The target is the ferritin-like metal-binding protein YciE from Actinomycetes, or possibly one domain of it: MTAREKVIDWLNDAHAMERALEEVLQRHAKDAEGEAEVQARIERHIDETRGQAETVRGCIESLGGDVSGSKDAFAKMFGAMQGMANRPMADTMLKNALADFAAEQFEIACYRALIVACQEIGEEDVAFRLTDILHEEESMAQFLDQHLPGAVRAALVDSQ

The starting design is a helical minibinder of 89 residues: DRDIDRLQLRFFKRVVEFLDAVDEGEDEEETKRRFRAAVAAAREILRSTGDPNTRLYAYFTALAMAAVFNEDFGEDLDEEIEDLLEDDD

Structures and effects on binding are all computed, with no experiment behind them. The binder sits on the target through helices 1 and 3. From helix 1, Phe12 and Val15 lie against target Phe106, while Leu19 covers target Ala73, Phe74 and Met77. From helix 3, Tyr57 and Phe60 cover the target stretch between Leu98 and Ala109.

The first candidate puts glycine in place of binder Ala64, which rests on target Met77 and Met81. The binder ends up with better predicted binding, and this becomes the running best. Gly64 only grazes the methionines, but binder Val15 now reaches target Met77 and Tyr57 reaches target Ala102. Removing a methyl group may let the helices settle more closely.

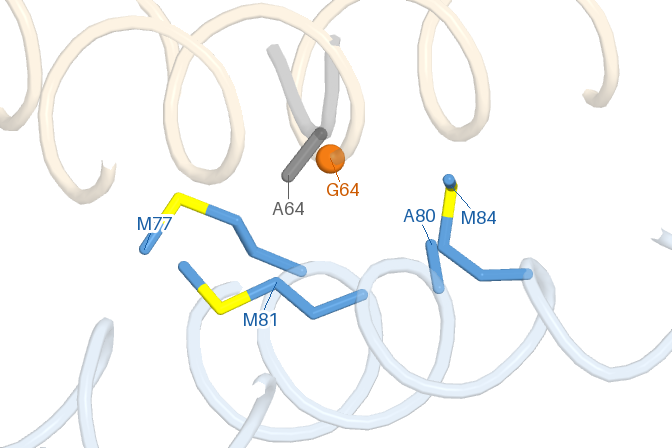
Glycine in place of Ala64 near target Met77, Ala80 and Met81, with the old side chain gray, the new residue orange and the target blue. Each close-up shows one of several predicted models, with close polar atoms joined by dashes; some don't hold up in repeat predictions, and the text doesn't count them.

Next comes tryptophan in place of binder Phe12, which now touches target Phe106 and Cys110. Binding-wise, the variant is predicted to be essentially unchanged, so Phe12 stays. The larger ring adds target Ala109 and Ala113, but neighboring binder residues 8, 9 and 11 lose contacts, perhaps canceling the gain.

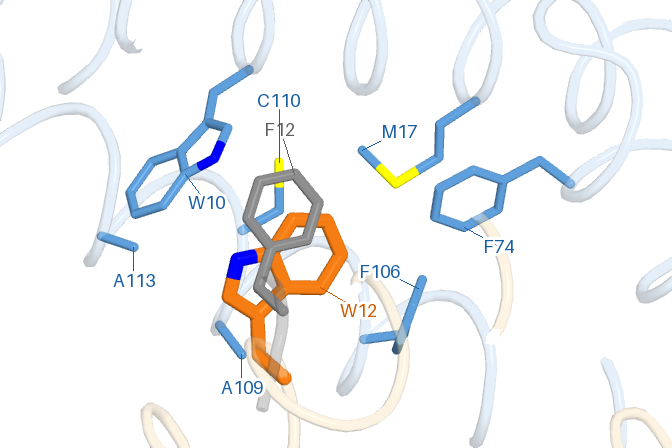
Tryptophan in place of Phe12 near target Phe106, Ala109, Cys110 and Ala113.

Proline in place of the same Phe12 neither helps nor hurts modelled binding and is not kept. It touches target Phe106 and Ala109, and binder Asp20 forms a salt bridge with target Lys71. Proline usually disturbs helices, so the tolerance is surprising, but it suggests that an aromatic ring is not essential here.

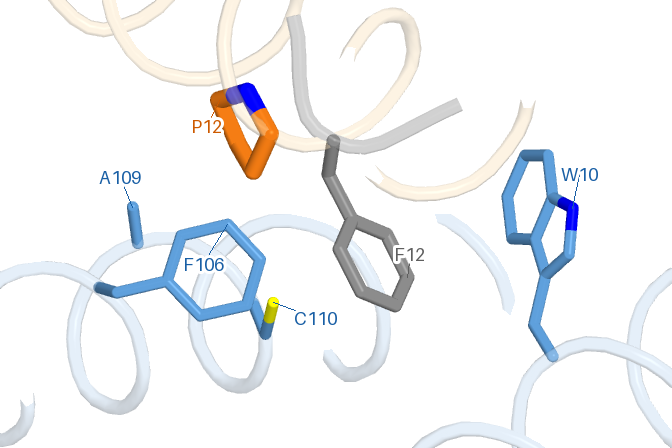
Proline in place of Phe12 near target Phe106, Ala109 and Cys110.

With leucine in place of Phe12, again facing target Phe106 and Cys110, the binder is predicted to bind far worse, and the candidate is dropped. No reliable docked arrangement emerges. Since both tryptophan and proline are tolerated, size alone cannot explain this.

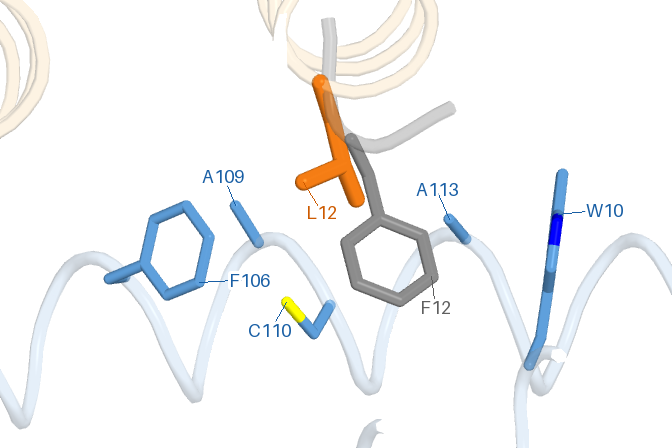
Leucine in place of Phe12 near target Trp10, Phe106 and Cys110.

On helix 3, tryptophan goes in place of Phe60, which contacts target Met81, Leu98, Ala99 and Ala102. Predicted binding is about the same, and Phe60 stays. Trp60 hydrogen-bonds to the backbone of target Met81 and reaches Met84 but leaves Leu98, apparently an even trade.

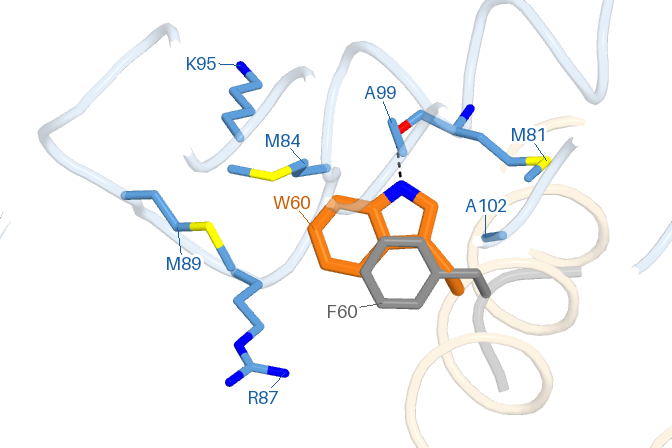
Tryptophan in place of Phe60 near target Met81, Met84, Ala99 and Ala102.

Another candidate combines leucine in place of binder Gln8, isoleucine in place of Leu19 and phenylalanine in place of Asn53. The originals touch, respectively, target Ala109, the Ala73–Phe74–Met77 patch, and Phe101 with Gln105. The set greatly hurts computed binding and is discarded. Leu8 scarcely reaches target Ala109, Ile19 loses target Met77, and Phe53 exchanges target Gln105 for Asp145. Any of these could contribute.

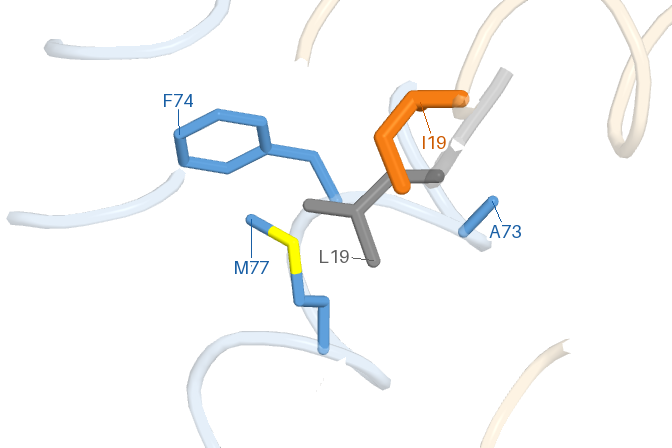
Isoleucine in place of Leu19 near target Ala73, Phe74 and Met77.

As for asparagine in place of binder Phe12, beside target Phe106 and Cys110, the binder ends up with weaker predicted binding, so Phe12 remains. Asn12 hydrogen-bonds to the backbone of target Phe106 but loses Cys110. One hydrogen bond may not repay the cost of placing an amide on a nonpolar surface.

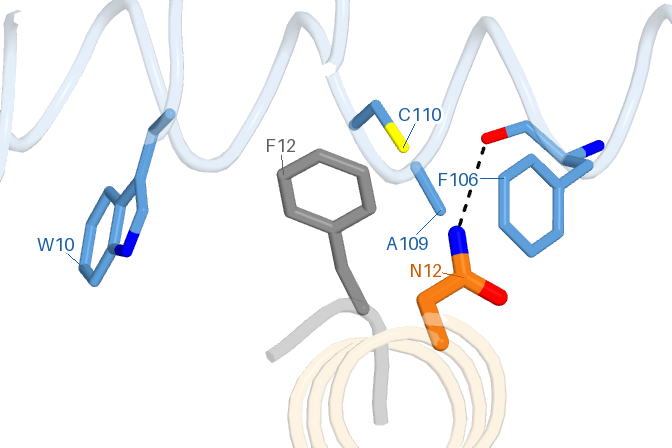
Asparagine in place of Phe12 near target Phe106, Ala109 and Cys110.

The next candidate has glutamate in place of binder Gln8, phenylalanine in place of Leu19 and aspartate in place of Glu71. Gln8 lies on target Ala109, Leu19 covers its patch around target Phe74, and Glu71 just brushes target Lys76. Modelled binding is severely impaired, and the set is dropped. The binder finds no dependable placement, leaving no contacts from which to assign a cause.

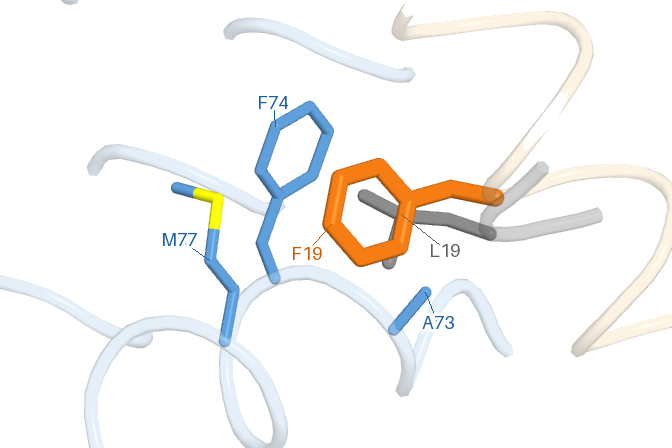
Phenylalanine in place of Leu19 near target Ala73, Phe74 and Met77.

Three substitutions then fall together on helix 1: arginine in place of Gln8, phenylalanine in place of Leu9 and tryptophan in place of Phe12. Gln8 touches target Ala109, Leu9 target Trp10 and Ala113, and Phe12 target Phe106 and Cys110. The combination helps predicted binding, and all three enter the running best.

Arg8 hydrogen-bonds to the side chain and backbone of target Gln105, despite the like charge of target Arg112 nearby. Phe9 keeps the leucine's partners, Trp12 extends to target Trp10 and Asp13, and binder Asp5 pairs with target Arg112. Tryptophan alone made little difference, so the gain probably needs one or both of its companions.

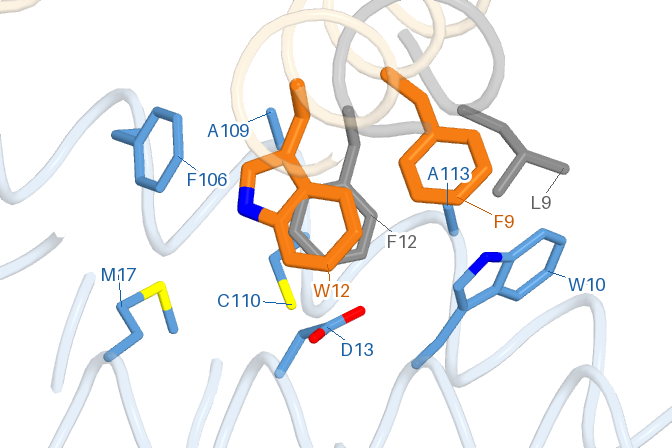
Phenylalanine in place of Leu9 and tryptophan in place of Phe12 near target Trp10, Phe106 and Ala113.

Arginine is then tried in place of binder Asn53, which touches target Phe101 and hydrogen-bonds to target Asp145. The binder is expected to bind worse, and Asn53 stays. Arg53 retains Phe101 and forms a salt bridge with Asp145. Immobilizing a long, well-hydrated side chain may cost more than that bridge returns.

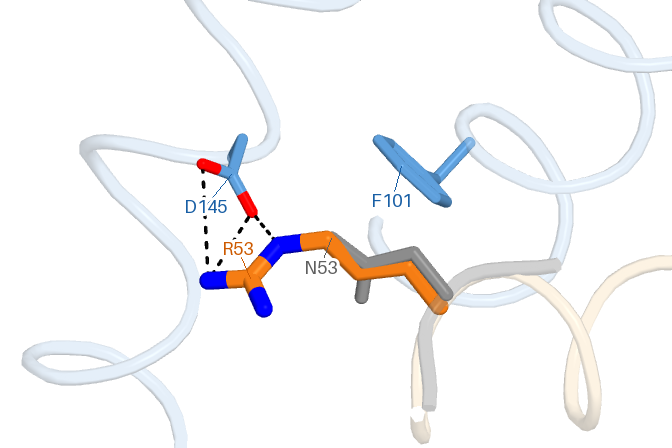
Arginine in place of Asn53 near target Phe101 and Asp145.

Glutamate in place of binder Asp5 lengthens the acid paired with target Arg112. This variant is impaired in predicted binding and is set aside. The salt bridge survives, but binder Trp12 loses target Asp13 and Lys13 loses target Trp10. The extra methylene may nudge helix 1 out of position.

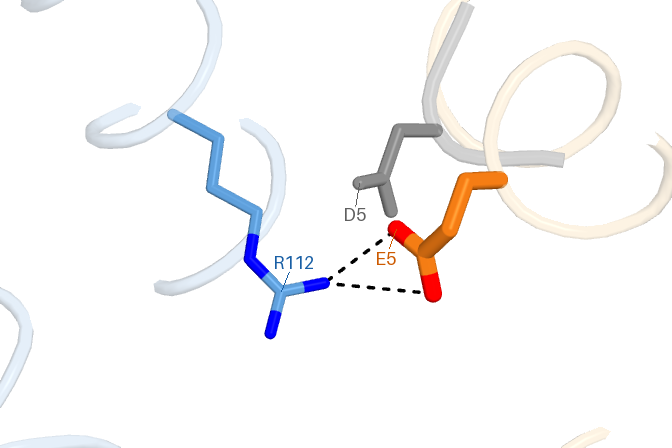
Glutamate in place of Asp5 near target Arg112.

Glutamate in place of binder Phe9, which lies on target Trp10 and Ala113, hurts computed binding and is not kept. Glu9 touches target Arg112 instead, and binder Arg8 loses its hydrogen bond to the target backbone. A carboxylate is probably a poor cover for the nonpolar surface that leucine and phenylalanine both occupy.

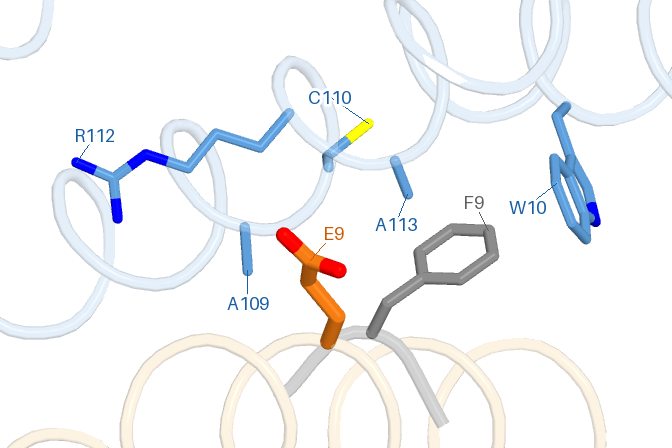
Glutamate in place of Phe9 near target Trp10, Arg112 and Ala113.

Valine goes in place of Glu75, a binder loop residue with no lasting target contact. The binder ends up with stronger predicted binding, giving a new running best. Val75 makes no lasting contact either, so the interface does not explain the gain.

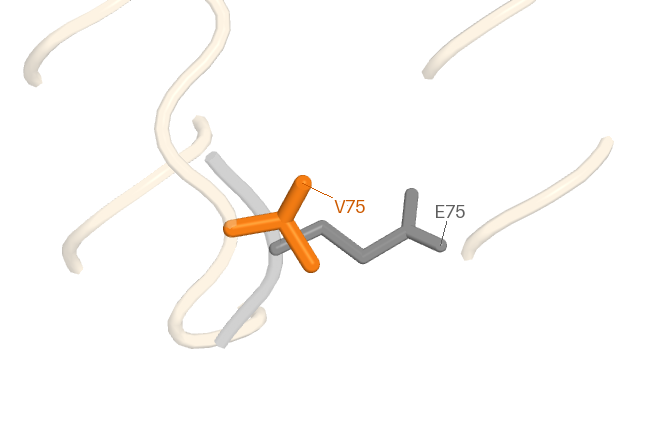
Valine in place of Glu75, with no target residue close enough to draw.

Phenylalanine in place of binder Leu19 is now tested alone, against target Ala73, Phe74 and Met77. Predicted binding is badly impaired, and leucine stays. The ring leaves target Phe74 for Lys76, and contacts shift at binder Val16 and Val22. With the earlier isoleucine-containing set, this suggests a site that needs leucine's shape as well as its hydrophobicity.

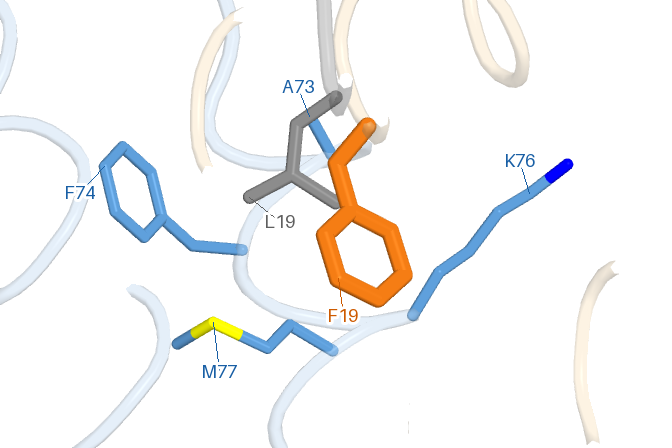
Phenylalanine in place of Leu19 near target Ala73, Phe74, Lys76 and Met77.

Valine in place of binder Thr61, which touches target Met81 and Phe106, helps modelled binding and joins the running best. Val61 lies against target Met77 and Phe106. The two side chains have nearly the same shape, so exchanging a hydroxyl for a methyl probably suits these oily surroundings.

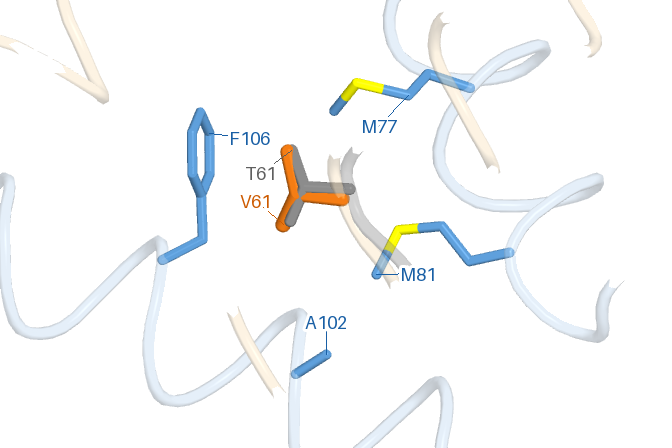
Valine in place of Thr61 near target Met77, Met81 and Phe106.

A further candidate has valine in place of binder Pro52, tyrosine in place of Glu71 and arginine in place of Leu85. Of the originals, only Glu71 meets the target, lightly, at Lys76. The binder is predicted to bind far worse, and the set is dropped. None of the new residues holds a target contact. The binder's own fold may suffer, but the contacts do not show why.

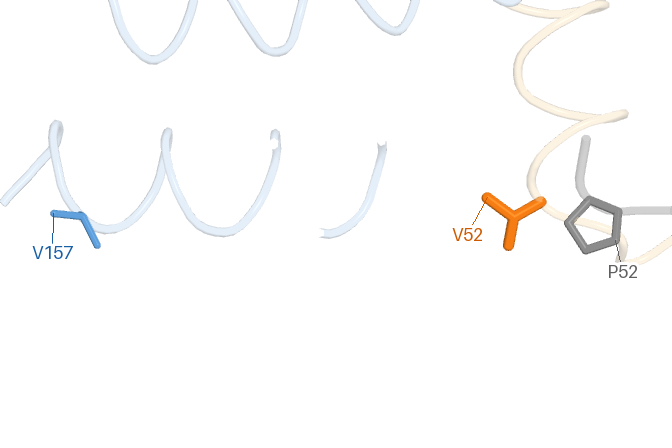
Valine in place of Pro52 near target Val157.

The best design overall carries Arg8, Phe9, Trp12, Val61, Gly64 and Val75, and is predicted to bind far better than the start, with a confidently modelled interface: DRDIDRLRFRFWKRVVEFLDAVDEGEDEEETKRRFRAAVAAAREILRSTGDPNTRLYAYFVALGMAAVFNEDFGVDLDEEIEDLLEDDD

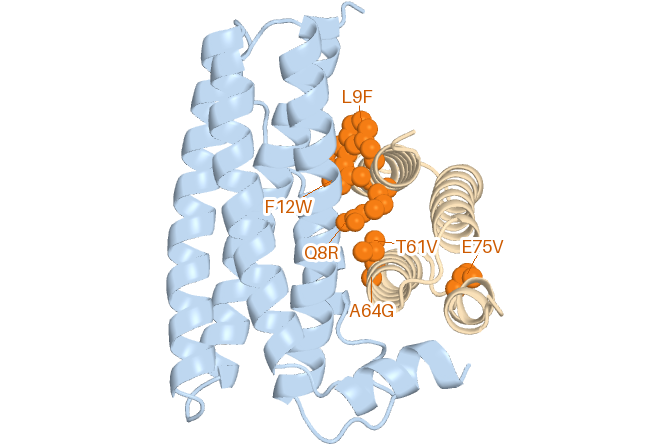
The final complex, with the target pale blue, the binder pale orange and side chains that differ from the start as orange spheres.

Against this target, the predictions favor close nonpolar packing around its Met77 and Phe106. The binder supplies this with leucine at 19, valine at 15 and 61, and aromatic rings at 57 and 60, while glycine at 64 seems to leave useful room. Toward target Trp10, they favor Phe9 and Trp12 together with Arg8, which bonds to target Gln105. At the edges, the shorter Asp5 and Asn53 are preferred to glutamate and arginine.

The predictions argue against phenylalanine at binder position 19, glutamate at 9, and leucine or asparagine at 12. They also caution that an added hydrogen bond or salt bridge need not improve a design, and that residues outside the interface can still matter.